Biochemist: The target is the UPF0248 protein ENU69_11220 from a Candidatus Bathyarchaeota archaeon.

Target sequence: MGRLRIRDILNEIKWSGKYRISDIEIYFISRDHRNNVEKVLFTDISELRPGSIIIRKNHEEKYIPHHRIVRIAKISGEVIWSKQST

Starting nanobody: QVQLQESGGGLVQAGDSLRLSCAASGRTSSIFSMGWFRQAPGKEREFVAGILFDKDSTHYADFVKGRFTISRDNVKNTVYLQMNSLKPEDTAVYYCAADSNYKTITSESDVDYWGQGTQVTVSS

Backbone model:
Amino acid sequence: MGRLRIRDILNEIKWSGKYRISDIEIYFISRDHRNNVEKVLFTDISELRPGSIIIRKNHEEKYIPHHRIVRIAKISGEVIWSKQST
Amino acid sequence: QVQLQESGGGLVQAGDSLRLSCAASGRTSSIFSMGWFRQAPGKEREFVAGILFDKDSTHYADFVKGRFTISRDNVKNTVYLQMNSLKPEDTAVYYCAADSNYKTITSESDVDYWGQGTQVTVSS
């Protein structure tokens, strides 16, 4: 098995007990500018879907498809998952 | 936020090699690209080399192509500039640069964070 699918990593982060989820950030490409990166905290996720995540922040929901996610990392800089293989 | 620390500069003779290092610390999870610039006395700071981490895509200024190589440590937030066949014209302060956009750095306007610089002096 090569690297885990992003769905599997997100579920591992959520349910495995291995992670301090308050220290985890998710980076995704802006819809409007493909070079721009936005970030959210893992704790901002309200729902993990098979092909996307739902982010709830400031009473707004945002749908982020998995293909826009480029990095999942700890605030310390440790990368948990990236779109390109290591 | 993000701090950059260069090392590896010094005084060498023409034809020698040097390897510069730049370590990033702080909130480095947001850094997607790093690069090197240099500034000789009385000149504007100029781009040398850049690397986009997730694709390992590299770019070099025309004047250094073939002599310098940018690389990174996959585990550490560190980039290197291997400088071979050094010339007196390469004498400059070399600055590490980092950016949080998903593209390779090629100009100063692409840079979010700067290091303090390390002096490279090449004597004839």

Structural biologist: Every structure and every effect on binding here is computed, not measured.

Biochemist: The first trial swaps the nanobody's Thr104 to Val, numbering sequentially along the chain. I only have budget for variants that improve binding. Does it qualify?

Structural biologist: It qualifies; predicted binding goes up. Neither side chain at this CDR3 position keeps steady contact with the target, so the contacts don't explain the gain. Val104 is carried forward.

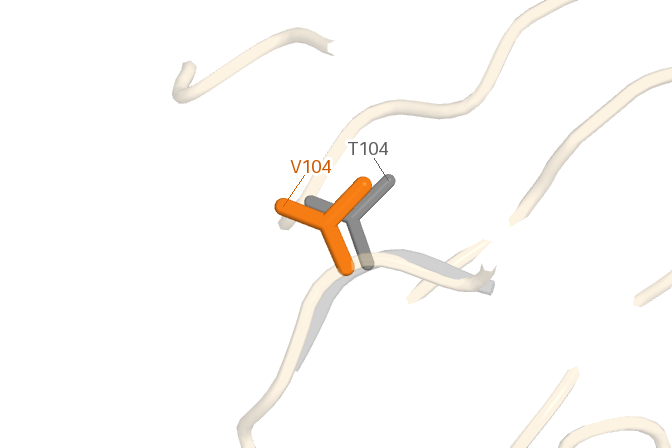
Thr104 to Val, with the old side chain gray and the new one orange; target residues, blue in close-ups, are too distant to appear. These views use one predicted model apiece and draw its polar contacts as dashes; the text goes by what most predictions agree on, which may be fewer bonds.

Biochemist: Do Phe53 to Arg and Tyr102 to Gly together make the binder stick better?

Structural biologist: No, modelled binding is far worse, with no reliable placement on the target. Phe53 in CDR2 only grazes the target's Arg71, but Tyr102 in CDR3 rests against its Ile29, Asn35, Val37 and Val70. Glycine removes that ring and may loosen the backbone hydrogen bond to Asn35, though either swap could be responsible.

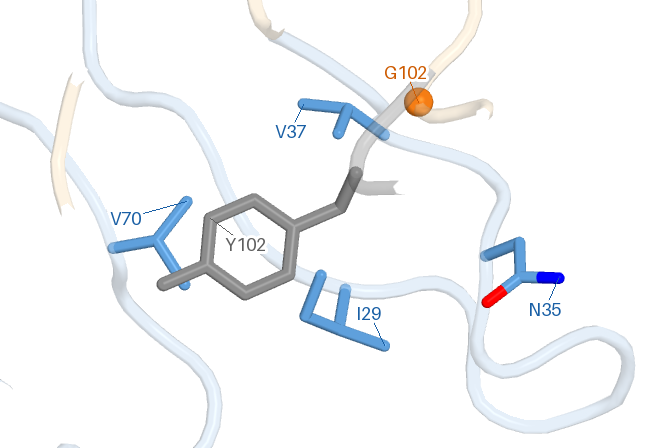
Tyr102 to Gly, overlaid on the earlier pose, beside target Ile29, Asn35, Val37 and Val70.

Biochemist: Gly26 to Glu with Arg27 to Gln: keep or toss?

Structural biologist: Toss; predicted binding falls sharply, and no convincing complex emerges. In the best design so far, CDR1's Gly26 brushes target Ser76, while Arg27 forms a salt bridge with target Glu25 despite the positive Lys39 nearby. Losing that bridge or glycine's flexibility could hurt.

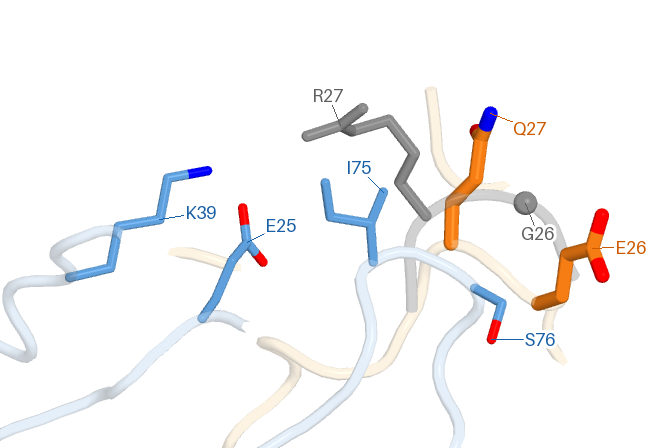
Gly26 to Glu and Arg27 to Gln, overlaid on the earlier pose, near target Glu25, Lys39 and Ser76.

Biochemist: Does Ser29 to Thr earn a place in my budget?

Structural biologist: It doesn't; computed binding is about flat. This CDR1 residue keeps its hydrogen bonds to target Tyr27 and Arg71 and, with an extra methyl, now meets Ala73 and Gly77. However, its hydrogen bond to target Glu25 goes, as does the packing of binder Ser30 against Tyr27. The changes seem to cancel, and serine stays.

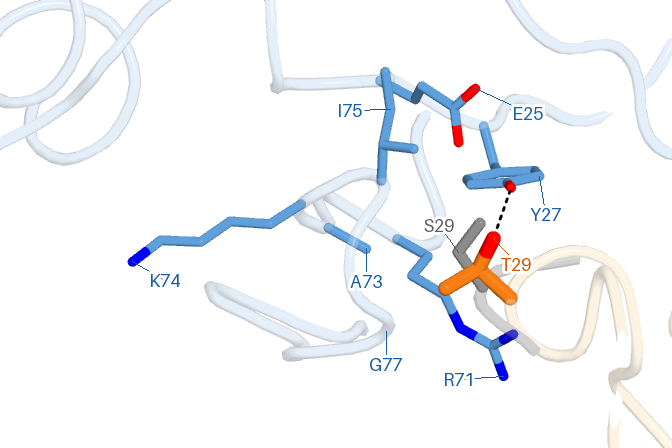
Ser29 to Thr among target Glu25, Tyr27, Arg71, Ala73 and Gly77.

Biochemist: Would Asn101 to Leu give a tighter hold on the target?

Structural biologist: No, predicted binding stays roughly where it is, so the swap is set aside. Asn101 in CDR3 skims target Asn35, Asn36 and Val37. Leucine settles against Asn36, but the binder's Ser29, Ser30 and Tyr102 each give up a contact, perhaps offsetting that.

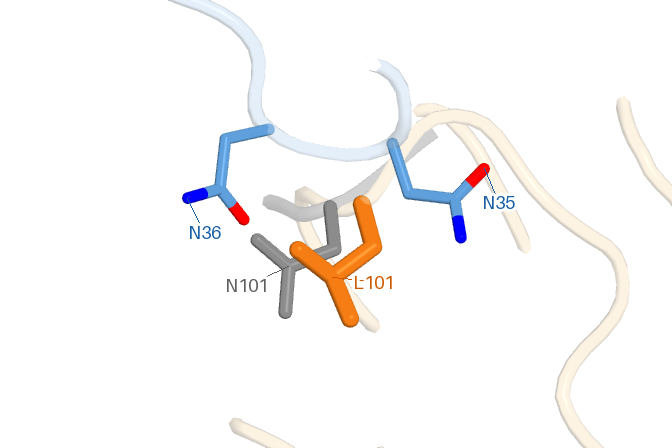
Asn101 to Leu beside target Asn35 and Asn36.

Biochemist: Thr28 to Tyr, Phe32 to Trp and Tyr102 to Asn: keep or toss?

Structural biologist: Toss; binding is expected to be much weaker, and the binder's position is uncertain. In CDR1, Thr28 makes only glancing contact, whereas Phe32 nestles among target Tyr27, Val37, Val70 and Arg71. Tryptophan may be too bulky there, and asparagine lacks Tyr102's ring, but this trial can't separate the effects.

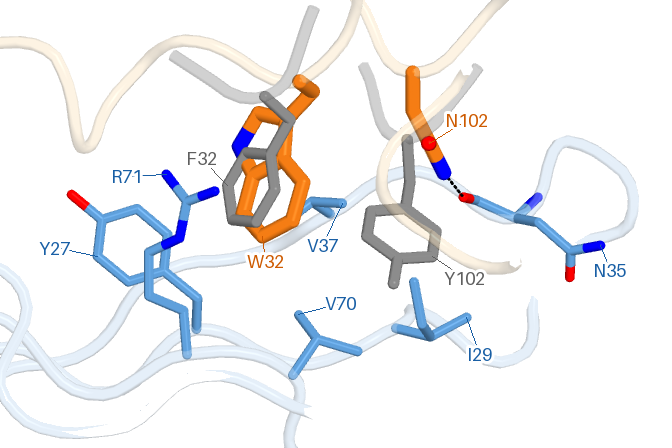
Phe32 to Trp and Tyr102 to Asn, with target Tyr27, Ile29, Val37, Val70 and Arg71.

Biochemist: Is Arg27 to Asp with Phe32 to His worth paying for?

Structural biologist: It isn't; predicted binding drops steeply, leaving no trustworthy pose. Aspartate would put a negative charge near target Glu25, where arginine offers a salt bridge. Histidine is smaller and more polar than phenylalanine, so it probably suits the target's valines less well. Both may contribute.

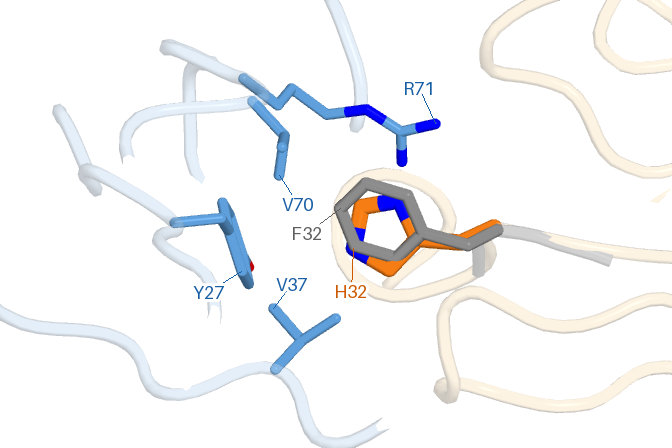
Phe32 to His, overlaid on the earlier pose, with target Tyr27, Val37, Val70 and Arg71.

Biochemist: Does Phe32 to Leu alone help the binder stick?

Structural biologist: No, it makes modelled binding far worse, and the binder can't be placed with confidence. Leucine is still hydrophobic, so greasiness alone seems insufficient. The patch around target Tyr27 and Arg71 probably needs the reach and flat face of the phenyl ring.

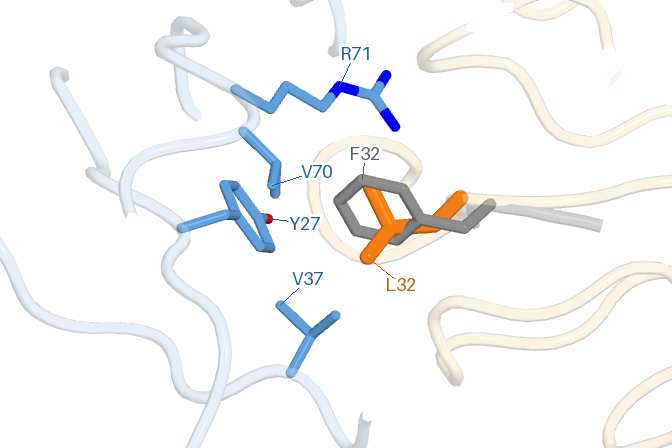
Phe32 to Leu among target Tyr27, Val37, Val70 and Arg71.

Biochemist: Gly26 to Asp by itself: keep or toss?

Structural biologist: Toss; computed binding worsens greatly, with no dependable arrangement of the complex. Glycine's faint contact with target Ser76 doesn't explain so large a loss. CDR1 may need a backbone shape that glycine allows, or may tolerate negative charge poorly here.

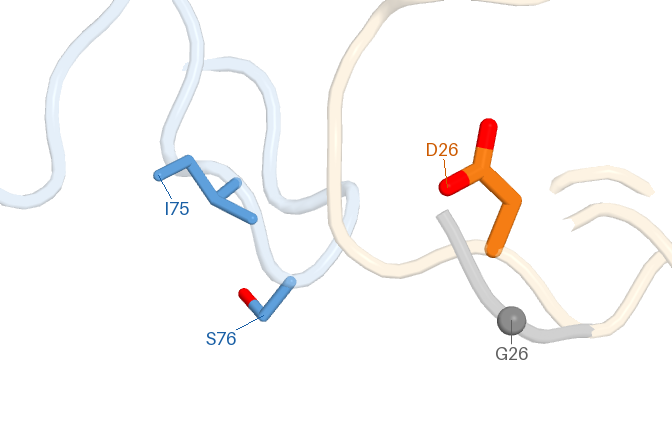
Gly26 to Asp, overlaid on the earlier pose, near target Ile75 and Ser76.

Biochemist: Do Ser29 to Thr, Lys55 to Val and Glu108 to Leu together qualify for the budget?

Structural biologist: They qualify; predicted binding rises, and all three are carried forward. In CDR2, Lys55 lies against target Ser85, while valine meets both Gln84 and Ser85, and the binder's Asp54 gains packing with target Ser82. Thr29 makes the same trade as before, and position 108 in CDR3 has no lasting contact either way. Since Thr29 alone changes little, Val55 is a plausible contributor, but it isn't isolated.

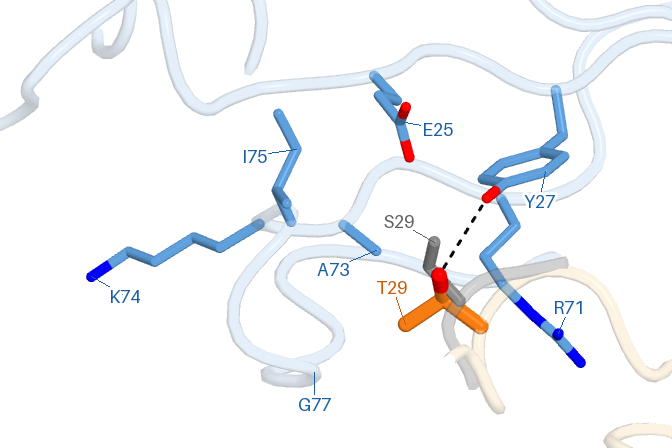
Ser29 to Thr, with target Glu25, Tyr27, Arg71, Ala73 and Gly77.

Biochemist: Does Asp99 to His with Asn101 to Leu bind better than the best design so far?

Structural biologist: Yes, modelled binding improves, and both CDR3 swaps stay. Leu101 presses against target Asn35 and Asn36, which asparagine only grazes, and binder Asp54 gains a hydrogen bond to target Ser82. Position 99 has no stable contact before or after. Leu101 alone is neutral in the earlier design, so the gain may reflect an indirect effect of His99 or the changed background.

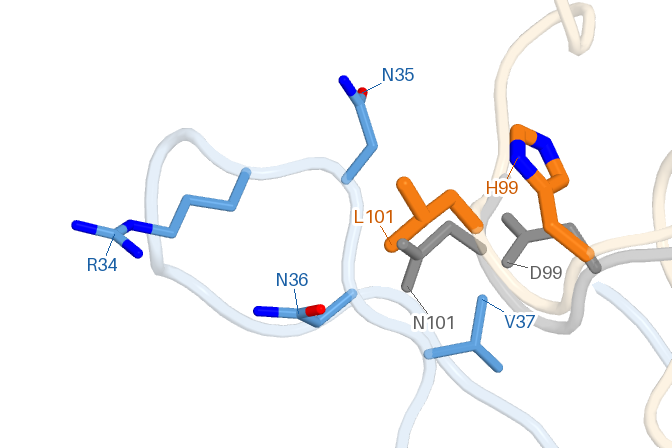
Asp99 to His and Asn101 to Leu, with target Arg34, Asn35, Asn36 and Val37.

Biochemist: Thr29 to Ser with Asp54 to Val: keep or toss?

Structural biologist: Toss; predicted binding is far poorer. Val54 touches target Lys83 but forfeits aspartate's salt bridge to Arg71 and hydrogen bond to Ser82. Ser29 loses contact with target Ala73 and Gly77. Since serine and threonine fare alike earlier, losing Asp54 is the likelier cause.

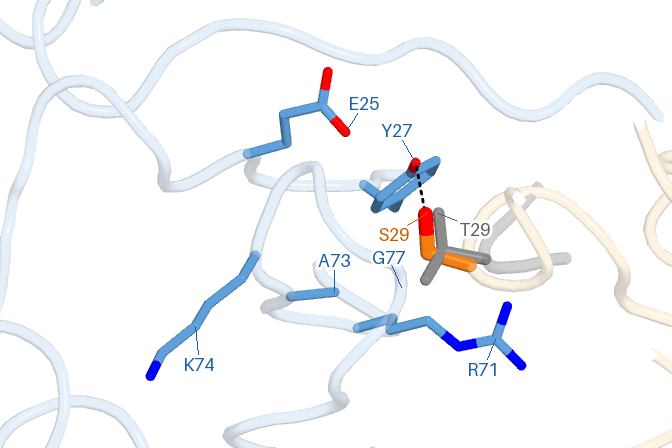
Thr29 to Ser beside target Tyr27, Arg71, Ala73 and Gly77.

Biochemist: Should I spend anything on Val55 to Asn?

Structural biologist: No; computed binding goes down a long way. Valine sits against target Gln84 and Ser85, whereas asparagine hardly reaches Gln84, and binder Asp54 loses its hold on target Ser82. The branched, nonpolar side chain may both supply packing and position its neighbour.

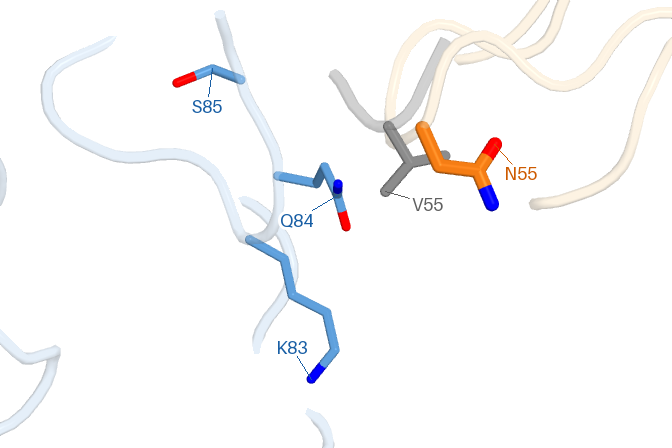
Val55 to Asn near target Lys83, Gln84 and Ser85.

Biochemist: Do Thr29 to Leu and Val55 to Gln strengthen binding?

Structural biologist: No, they are predicted to weaken it greatly. Leu29 still meets target Ala73 and Gly77 but, lacking a hydroxyl, loses the hydrogen bond to Tyr27, and the packing there goes too. Gln55 finds no steady partner, and binder Asp54 loses its hydrogen bond to target Ser82. Either swap could account for the drop.

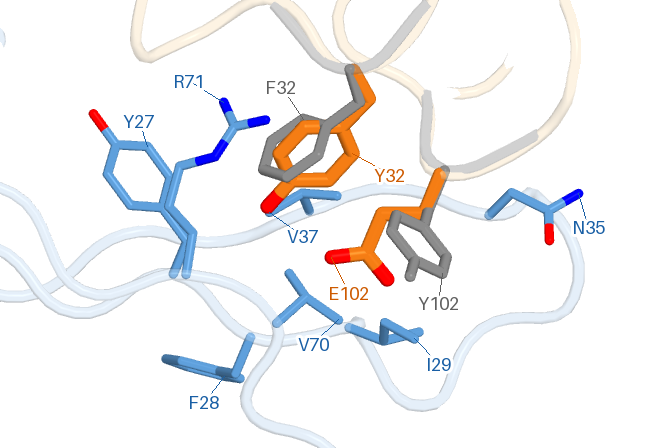
Thr29 to Leu among target Tyr27, Arg71, Ala73 and Gly77.

Biochemist: Phe32 to Tyr with Tyr102 to Glu: keep or toss?

Structural biologist: Toss; expected binding is much worse, without a credible pose. Tyr32 would push a hydroxyl into phenylalanine's largely nonpolar site, and Glu102 would put a charge where a ring covers target Ile29 and Val70. Both look costly, though their shares are unknown.

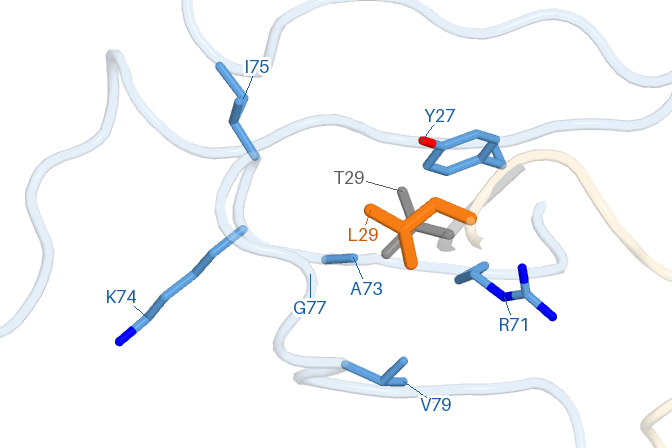
Phe32 to Tyr and Tyr102 to Glu, overlaid on the earlier pose, with target Tyr27, Ile29, Val37 and Val70.

Biochemist: Does Phe32 to Lys make the budget?

Structural biologist: It doesn't; predicted binding falls heavily, and the binder has no well-defined position. Lysine removes the ring and would bring positive charge beside target Val37, Val70 and the already positive Arg71, probably a mismatch in both shape and charge.

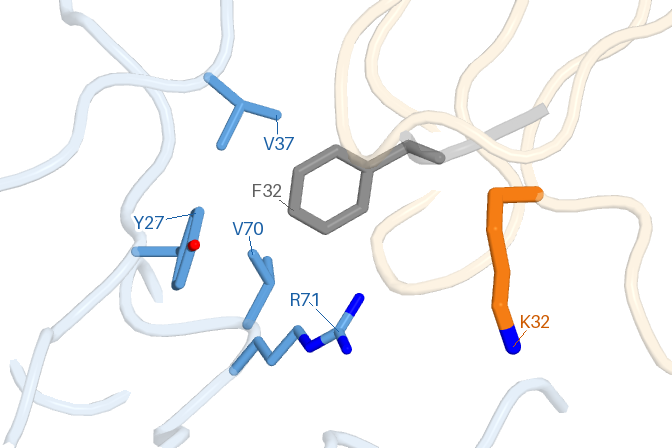
Phe32 to Lys among target Tyr27, Val37, Val70 and Arg71.

Biochemist: Which design comes out best overall?

Structural biologist: The one combining Ser29 to Thr, Lys55 to Val, Asp99 to His, Asn101 to Leu, Thr104 to Val and Glu108 to Leu. Its predicted binding is far better than the starting nanobody's, with moderate confidence in the modelled interface.

Final sequence: QVQLQESGGGLVQAGDSLRLSCAASGRTTSIFSMGWFRQAPGKEREFVAGILFDVDSTHYADFVKGRFTISRDNVKNTVYLQMNSLKPEDTAVYYCAAHSLYKVITSLSDVDYWGQGTQVTVSS

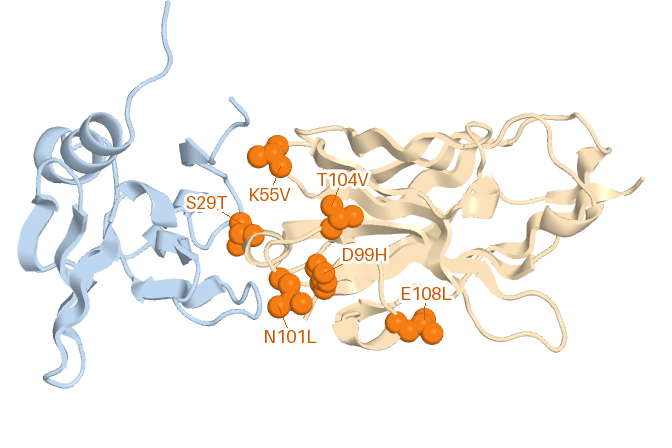
The whole final complex, with the target pale blue, the binder pale orange and side chains that differ from the start as orange spheres.

Biochemist: So what does this target want from a binder?

Structural biologist: In CDR1, the predictions favor Phe32 against target Tyr27, Val37, Val70 and Arg71, and a small hydroxyl side chain at 29, serine or threonine, bonding to Tyr27. Binder residues 29 and 31 add backbone hydrogen bonds to Arg71. In CDR2, they favor a negative Asp54 paired with target Arg71 and Ser82, and a compact, nonpolar Val55 against target Gln84 and Ser85. In CDR3, they favor Tyr102's ring over target Ile29 and Val70, flanked by binder Leu101 and Lys103 on the target's Asn35 loop. The binder's His99, Val104 and Leu108 have no direct contacts to explain their roles.

The predictions argue against leucine or lysine at binder position 32, asparagine at 55 and aspartate at 26, each costly alone. Every other variant replacing Phe32, Arg27, Asp54 or Tyr102 also fares far worse, so those residues are best preserved, although that evidence comes from combined swaps.